Side-chain changes in a small two-helix binder for chorismate mutase

The target is chorismate mutase from bacteria, possibly one domain of it, with the sequence: MEKVWVRGIRGAVTVSENSKSAICEATKELLLAIVRENEISPEDIISIIFSATPDLNAAFPAEAARQLGWLTVPLLCTTEIPVPGALEKCIRVLVHAYTSRKQEEVRHVYLREAVRLRPDLVSKDHSESG
The binder is a 70-residue miniprotein, and its starting sequence is: GKLEYLRRRYDSWLAFYERQRRAFEKNRGKMSEELKKVYQEFFADAEERLAKKKKAVEEQEALEAAAASQ

In silico complex, binder last:
């Protein structure tokens, strides 16, 4: 039997406007991309923690997971720390899941304007990031 | 054992795929074009991955059947 680990998977997406439909649409895009890129299913997911910047309060991002039918996955929504100058209208997620992937093989997902948050676009040596 | 694990993984992924297919068909008239593209990419990868998982189950079934005939 292949070794299975618990890994954290980061993700983020920006939302075009503070409405329930826009929040849920962007969050569904993010969640589907995360499960696709990491080859996991909801059965593998231990928990998802969402944060939303304060300018996104029209809905809980967790509702997107329910709309995808992920009814057994534990979910928590939080407000993101409002650091001045930080990216606005942004939903971030932290997914904990079972996977056989090594830490460096986990695919963190940044969509739309949230690509600005990717660590490898700031200062890291790209050849070493695996 | 290994065959039971592979079968459970296949069944789990098939159920997940079918759930997302049903959600897509039910709501595609109301979806943004961007979300439709994301679903389409998900389905393409999921179908390929399901085929590989099914083949892995079949290969393990054949291996264990051959071993049992020894």
């Amino acid at each position: 039997m292949e070794k299975v680990w618990v890994r954290g998977i980061r993700g983020a997406v920006t939302v075009s406007e503070n409405s329930k439909s826009a929040i849920c649409e962007a969050t569904k895009e993010l969640l589907l991309a995360i499960v696709r890129e990491n080859e996991i299913s909801p059965e593998d997911i231990i928990s998802i923690i969402f944060s939303a910047t304060p300018d996104l309060n029209a809905a809980f991002p967790a509702e997107a997971a329910r709309q995808l039918g992920w009814l057994t996955v534990p979910l928590l929504c939080t407000t993101e720390i409002p650091v001045p100058g930080a990216l606005e209208k942004c939903i971030r997620v932290l997914v904990h899941a079972y996977t056989s992937r090594k830490q460096e093989e986990v695919r963190h997902v940044y969509l739309r304007e949230a690509v600005r948050l990717r660590p490898d676009l700031v200062s890291k040596d790209h050849s070493e990031s695996g | 054992g290994k065959l039971e694990y592979l079968r459970r993984r296949y069944d789990s992924w098939l159920a997940f795929y079918e759930r997302q297919r049903r959600a897509f068909e039910k709501n595609r008239g109301k979806m943004s074009e961007e979300l439709k593209k994301v679903y389409q990419e998900f389905f393409a990868d999921a179908e390929e991955r399901l085929a590989k998982k099914k083949k892995a189950v079949e290969e393990q079934e054949a291996l264990e059947a051959a071993a049992a005939s020894q």
Every structure and every binding effect described here comes from computation on modelled interfaces, not from measurement.

The first mutant combines Arg22Lys/Val38Ile/Asp45Glu/Arg49Thr. Arg22, on the binder's helix 1, has no steady contact with the target. The other three residues are on helix 2: Val38 lies against target Glu29 and Leu32, Asp45 forms a salt bridge with target Arg36, and Arg49 pairs with target Glu39 and hydrogen-bonds to the backbone of Arg36. Together, the mutations are predicted to diminish binding by a large margin, so the parent sequence stays as it was. Ile38 loses Leu32, while Glu45 keeps its salt bridge. Thr49 still touches Glu39 but, being uncharged, cannot pair with it, which may be part of the cost. The four effects cannot be separated.

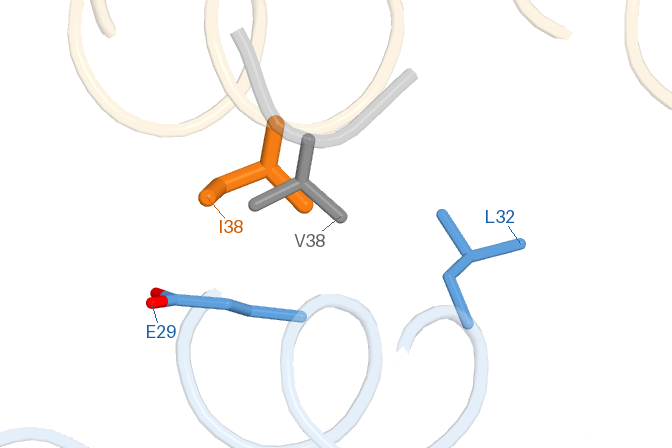
Val38Ile, with the old side chain in gray, the new one in orange, and target residues Glu29 and Leu32 in blue. Throughout, dashed lines are the polar contacts of just the one model drawn; only those that persist from model to model count as bonds in the text.

The second mutant is Lys30Arg/Glu34Ala/Leu35Phe/Phe42Met. Lys30, near the end of helix 1, makes only slight contact with target Glu25. On helix 2, Glu34 sits close to the like-charged Glu29 of the target, Leu35 covers target Glu25, Lys28 and Glu29, and Phe42 rests on target Leu32 and Val35. The calculation strongly disfavors this set, and the parent sequence is kept. Phe35 no longer reaches Glu29, and Met42 keeps only a faint touch on Leu32. The loss of nonpolar contact at 42 is a plausible contributor, though no single mutation can be blamed.

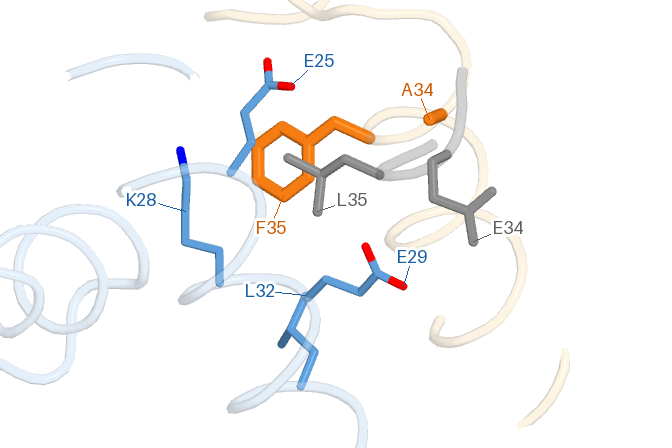
Leu35Phe and Glu34Ala, shown with target residues Glu25, Lys28, Glu29 and Leu32.

Next comes a single mutation, Arg49Leu. In the parent sequence, Arg49 has the salt bridge to target Glu39 and the hydrogen bond to the backbone of Arg36. The mutation is predicted to be neutral, and it is not carried forward. Leu49 loses both polar interactions but still lies against Glu39. Perhaps that remaining contact makes up for the lost charge pair; the contacts alone do not settle it.

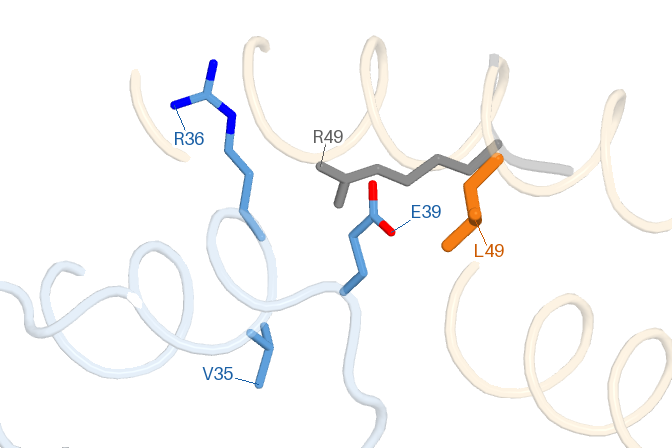
Arg49Leu, shown with target residues Val35, Arg36 and Glu39.

Ser32Asp is also tested alone. Ser32 lies in the loop between the helices, where both its backbone and its side chain hydrogen-bond to target Glu25. The mutation is expected to hurt, and the parent sequence stands. Both hydrogen bonds disappear, and Asp32 instead places a negative charge near the negative charge of Glu25. Repulsion between the two is the likely reason.

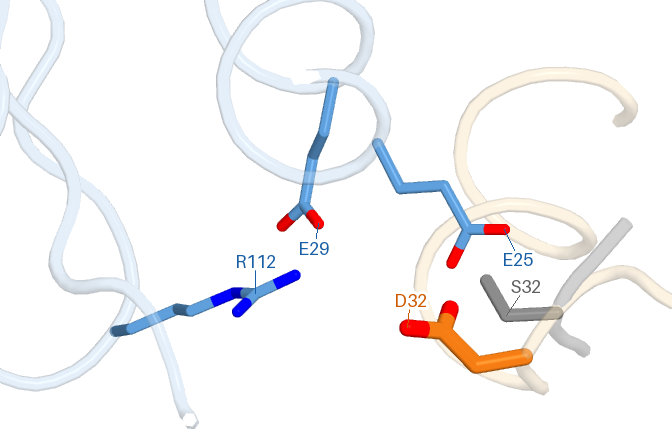
Ser32Asp, shown with target residues Glu25, Glu29 and Arg112.

The next mutant, Ser32Asp/Tyr39Phe/Glu41Phe/Arg49Lys, is again built on the parent sequence, so Ser32Asp is introduced afresh. Its other three mutations are on helix 2, where Tyr39 lies on target Leu32, Glu41 forms a salt bridge with target Arg36, and Arg49 has the contacts already described. This combination is predicted to be deleterious and is dropped. Asp32 again faces Glu25, which probably accounts for some of the loss. Phe39 gains contact with target Leu68, Phe41 touches Arg36 without a charge to offer it, and Lys49 keeps the backbone hydrogen bond but not the salt bridge. The shares of these last three remain unknown.

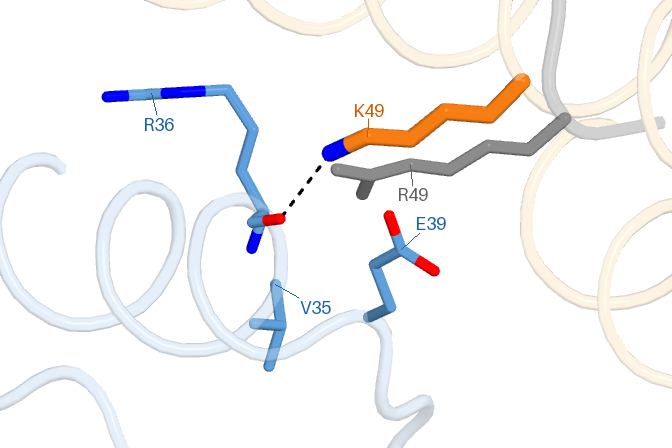
Arg49Lys, shown with target residues Val35, Arg36 and Glu39.

Phe16Thr changes the middle of helix 1. Phe16 is a broad nonpolar contact, touching target Val35, Ser41, Pro42 and Trp70. Replacing it is disfavored by the calculation, and Phe16 remains in the parent sequence. Thr16 reaches only Pro42. A new salt bridge between binder Arg19 and target Glu43 does not rescue the mutant. The small, partly polar threonine probably leaves too much nonpolar surface uncovered.

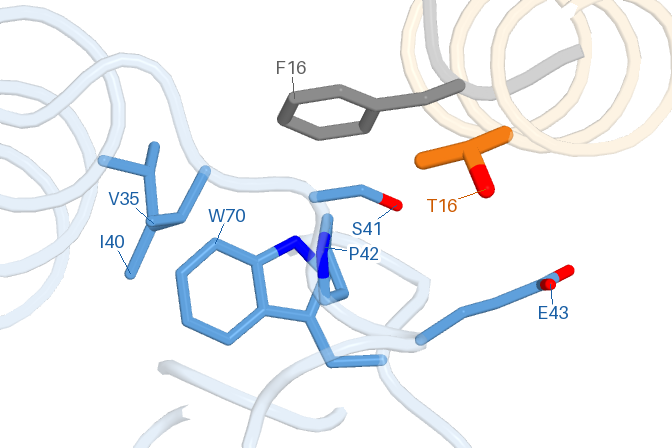
Phe16Thr, shown with target residues Val35, Ile40, Ser41, Pro42, Glu43 and Trp70.

Phe42His tests a helix 2 position on its own. Phe42 sits on target Leu32 and Val35, two nonpolar side chains. The mutation is predicted to diminish binding greatly, and the parent sequence is unchanged. His42 still touches Leu32 and picks up Pro42 of the target, but it loses Val35. Histidine is aromatic yet more polar than phenylalanine, so it is likely a poorer match for this greasy patch.

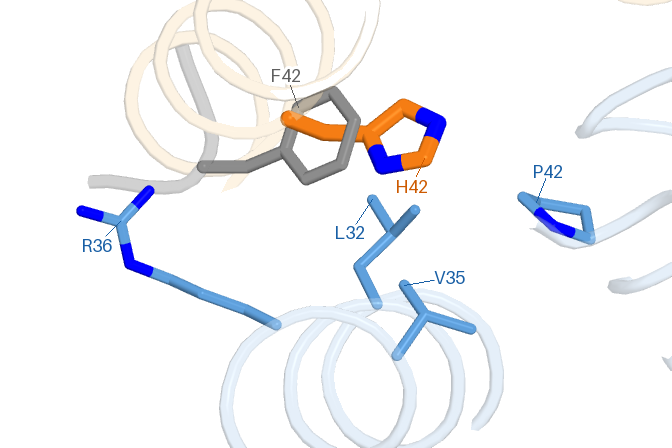
Phe42His, shown with target residues Leu32, Val35, Arg36 and Pro42.

The next mutant carries Tyr5Phe/Arg9Ile/Gln20Arg/Glu41Ala. The first three positions are on helix 1: Tyr5 touches target Met1, Arg9 forms a salt bridge with target Asp44, and Gln20 hydrogen-bonds to the backbone of target Leu68. Glu41, on helix 2, pairs with target Arg36. This set is expected to hurt badly, and none of it is kept. The model does not settle on a reliable placement for the mutant, so there are no new contacts to read. Two mutations remove charges that pair with the target, which may matter, but the group cannot be untangled.

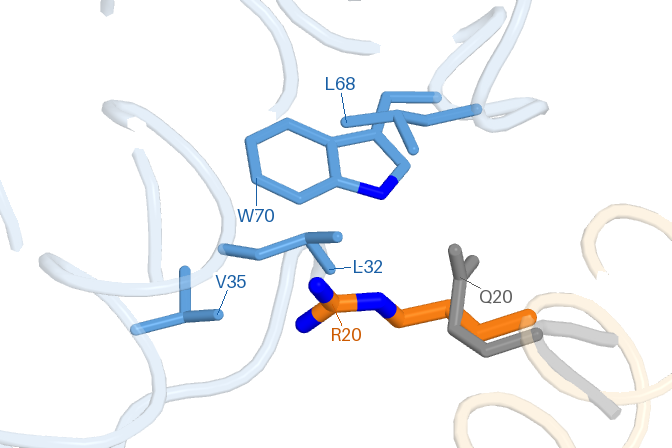
Gln20Arg, with the mutant laid onto the parent's pose, near target residues Leu32, Val35, Leu68 and Trp70.

Tyr39Phe/Arg49Pro places two mutations on helix 2. Tyr39 lies on target Leu32, and Arg49 contacts target Glu39 and Arg36. The pair is predicted to be strongly deleterious, so the parent sequence continues. Phe39 keeps its contact with Leu32, whereas Pro49 has no steady contact at all. Proline fits poorly inside a helix, which makes it the likelier culprit, although neither mutation is isolated here.

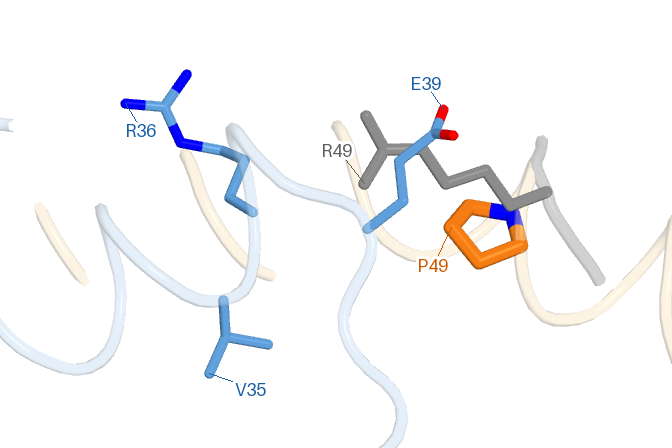
Arg49Pro, shown with target residues Val35, Arg36 and Glu39.

Arg19Lys/Phe42Tyr touches both helices. Arg19, on helix 1, lies against target Gly69, and Phe42 covers target Leu32 and Val35. Binding is predicted to drop, and the parent sequence is retained. Lys19 only grazes Leu68 and Gly69. Tyr42 keeps Val35 and gains Arg36 but gives up Leu32. The added hydroxyl may suit this nonpolar spot poorly, but Arg19Lys could share the blame.

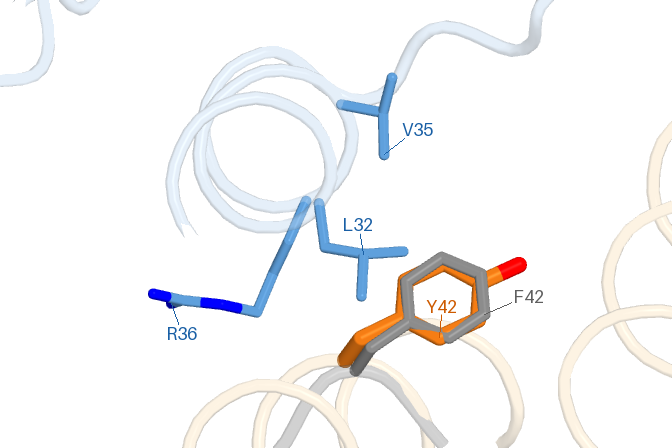
Phe42Tyr, shown with target residues Leu32, Val35 and Arg36.

Ala23Ile is a single mutation on helix 1, at a position where the small alanine makes no steady contact with the target. The calculation favors it, and the mutant becomes the new parent sequence. Ile23 now rests on target Leu68. The simplest inference is that a larger nonpolar side chain gains a nonpolar partner where alanine had none.

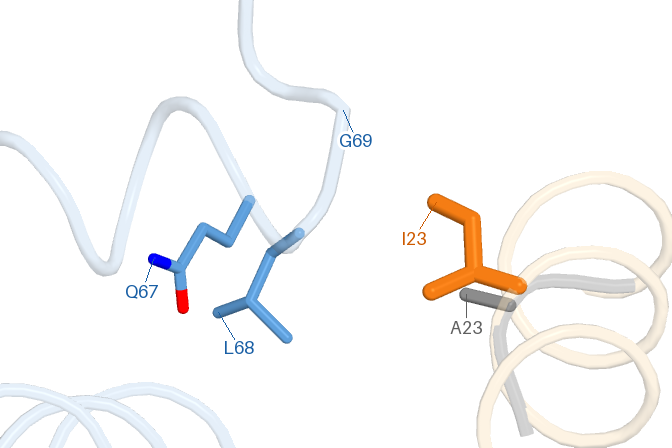
Ala23Ile, shown with target residues Gln67, Leu68 and Gly69.

On this new parent sequence, the next mutant adds Arg9Phe/Trp13Met/Arg19Gly/Lys30Arg, all on helix 1. Arg9 pairs with target Asp44, Trp13 lies across target Glu39, Ile40 and Ser41, Arg19 touches Gly69, and Lys30 slightly touches Glu25. The combination is expected to hurt by a wide margin, and the parent with Ile23 stays. Phe9 hardly meets Asp44, Met13 loses Glu39, Gly19 has no steady contact, and Arg30 behaves much like Lys30. Losing the charge at 9 and the broad aromatic ring at 13 may both contribute; their shares are unknown.

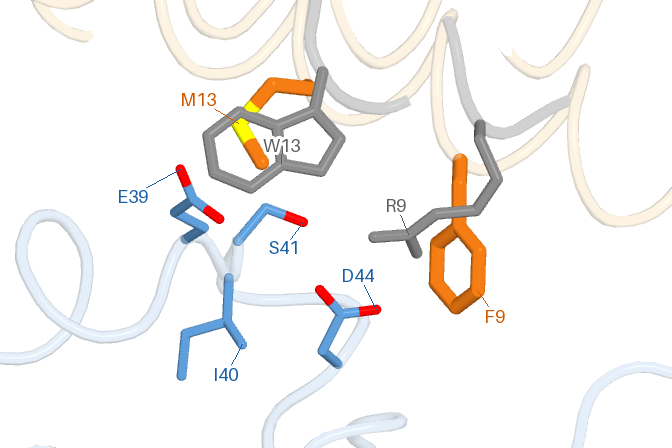
Trp13Met and Arg9Phe, shown with target residues Glu39, Ile40, Ser41 and Asp44.

Leu35Asn is tested alone near the start of helix 2. Leu35 lies against target Glu25, Lys28 and Glu29. The predicted effect is strongly deleterious, and Leu35 is kept. Asn35 touches only Glu25, and the loop's backbone hydrogen bond from Ser32 to Glu25 is lost as well. A polar side chain probably cannot replace the nonpolar cover that leucine gives.

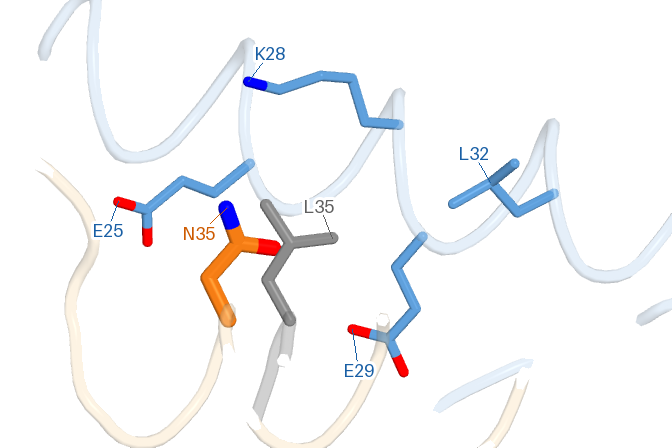
Leu35Asn, shown with target residues Glu25, Lys28, Glu29 and Leu32.

Arg19Gln/Asp45Ser changes one residue on each helix. Arg19 lies against target Gly69, and Asp45 forms a salt bridge with target Arg36. The pair is predicted to boost binding and joins Ala23Ile in the parent sequence. Gln19 keeps Gly69 and adds a hydrogen bond to its backbone, a likely source of the gain. Ser45 still touches Arg36 but has no charge to pair with it, so that salt bridge appears dispensable in this combination. Which mutation helps more is not resolved.

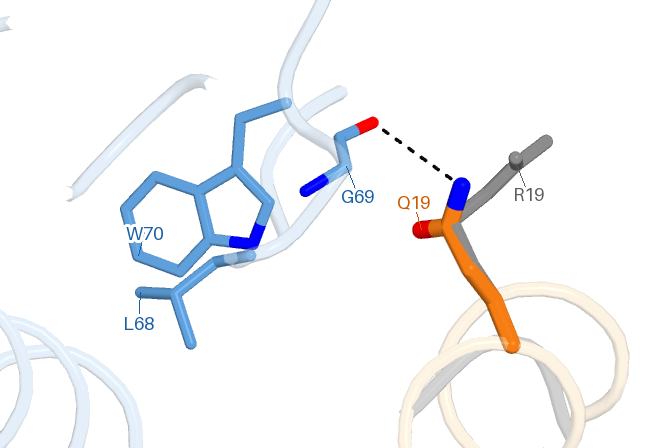
Arg19Gln, shown with target residues Leu68, Gly69 and Trp70.

Arg49Leu now returns, alone, on the updated parent sequence. Here Arg49 still has its salt bridge to target Glu39 but no longer hydrogen-bonds to the backbone of Arg36. The calculation finds the mutation neutral once more, and the parent keeps Arg49. Leu49 again stays against Glu39 without the charge pair, so nonpolar contact may again stand in for it.

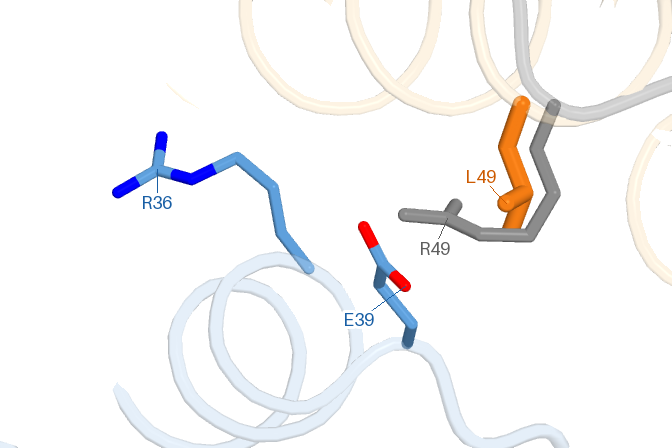
Arg49Leu on the updated parent sequence, shown with target residues Arg36 and Glu39.

The next mutant is Glu34Arg/Val38Ala/Arg49Leu/Lys52Arg, all on helix 2. Glu34 lies beside the like-charged Glu29 of the target, Val38 touches Glu29 and Leu32, Arg49 pairs with Glu39, and Lys52 has no steady contact. The set is predicted to be beneficial, and all four mutations are carried forward. Arg34 forms a salt bridge with Glu29, though it also comes near the like-charged Arg112 of the target. Ala38 keeps Glu29 but loses Leu32, Leu49 rests on Glu39, and Arg52 pairs with Glu39. Opposite charges at 34 and 52 are the probable reason, but their separate effects are untested.

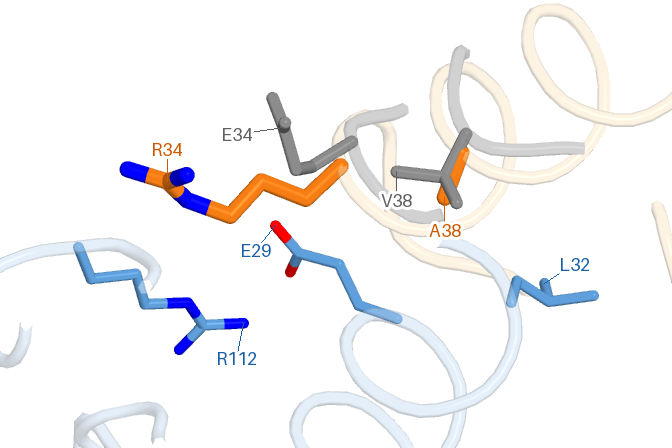
Val38Ala and Glu34Arg, shown with target residues Glu29, Leu32 and Arg112.

This last mutant is the best design overall. It carries Arg19Gln/Ala23Ile/Glu34Arg/Val38Ala/Asp45Ser/Arg49Leu/Lys52Arg, and its predicted binding is far better than that of the starting design. Its sequence is: GKLEYLRRRYDSWLAFYEQQRRIFEKNRGKMSERLKKAYQEFFASAEELLARKKKAVEEQEALEAAAASQ

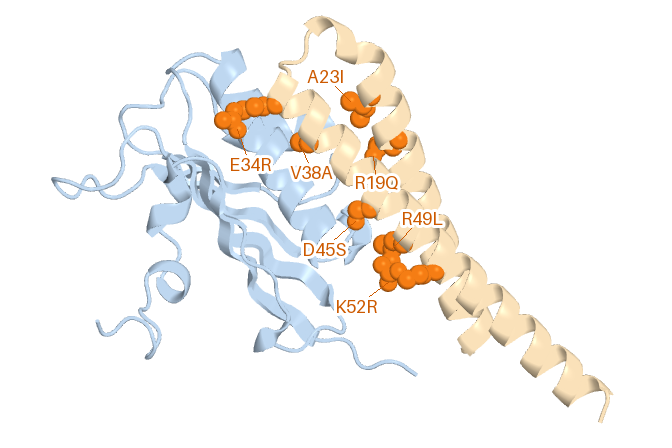
The whole final complex, with the target in pale blue, the binder in pale orange, and the side chains that differ from the start as orange spheres.

What does this target want from a binder? The predictions favor nonpolar side chains at a few central positions. Phe16 and Phe42 cover the patch around target Leu32, Val35, Pro42 and Trp70, and single mutations to threonine at 16 or histidine at 42 are disfavored. Leu35 should stay nonpolar, since asparagine alone is costly. Position 23 rewards isoleucine, which reaches target Leu68. Trp13 is best kept, though its only replacement, methionine, came within a losing group.

Around this core, the target offers many acidic residues, and the predictions favor answering them with positive or neutral polar groups. Ser32 suits Glu25, while aspartate there is disfavored. Arginine at 34 and 52 pairs with Glu29 and Glu39 in a favored combination, and Arg9 pairs with Asp44. Glutamine at 19 seems to suit Gly69, again with the doubt that it arrived alongside another mutation.

Not every charge pair is essential. Arg49 can become leucine with no predicted loss, and serine at 45 is accepted in a favored pair. The things to avoid are negative charge beside Glu25, polar replacements in the nonpolar core, and, more tentatively, proline within helix 2.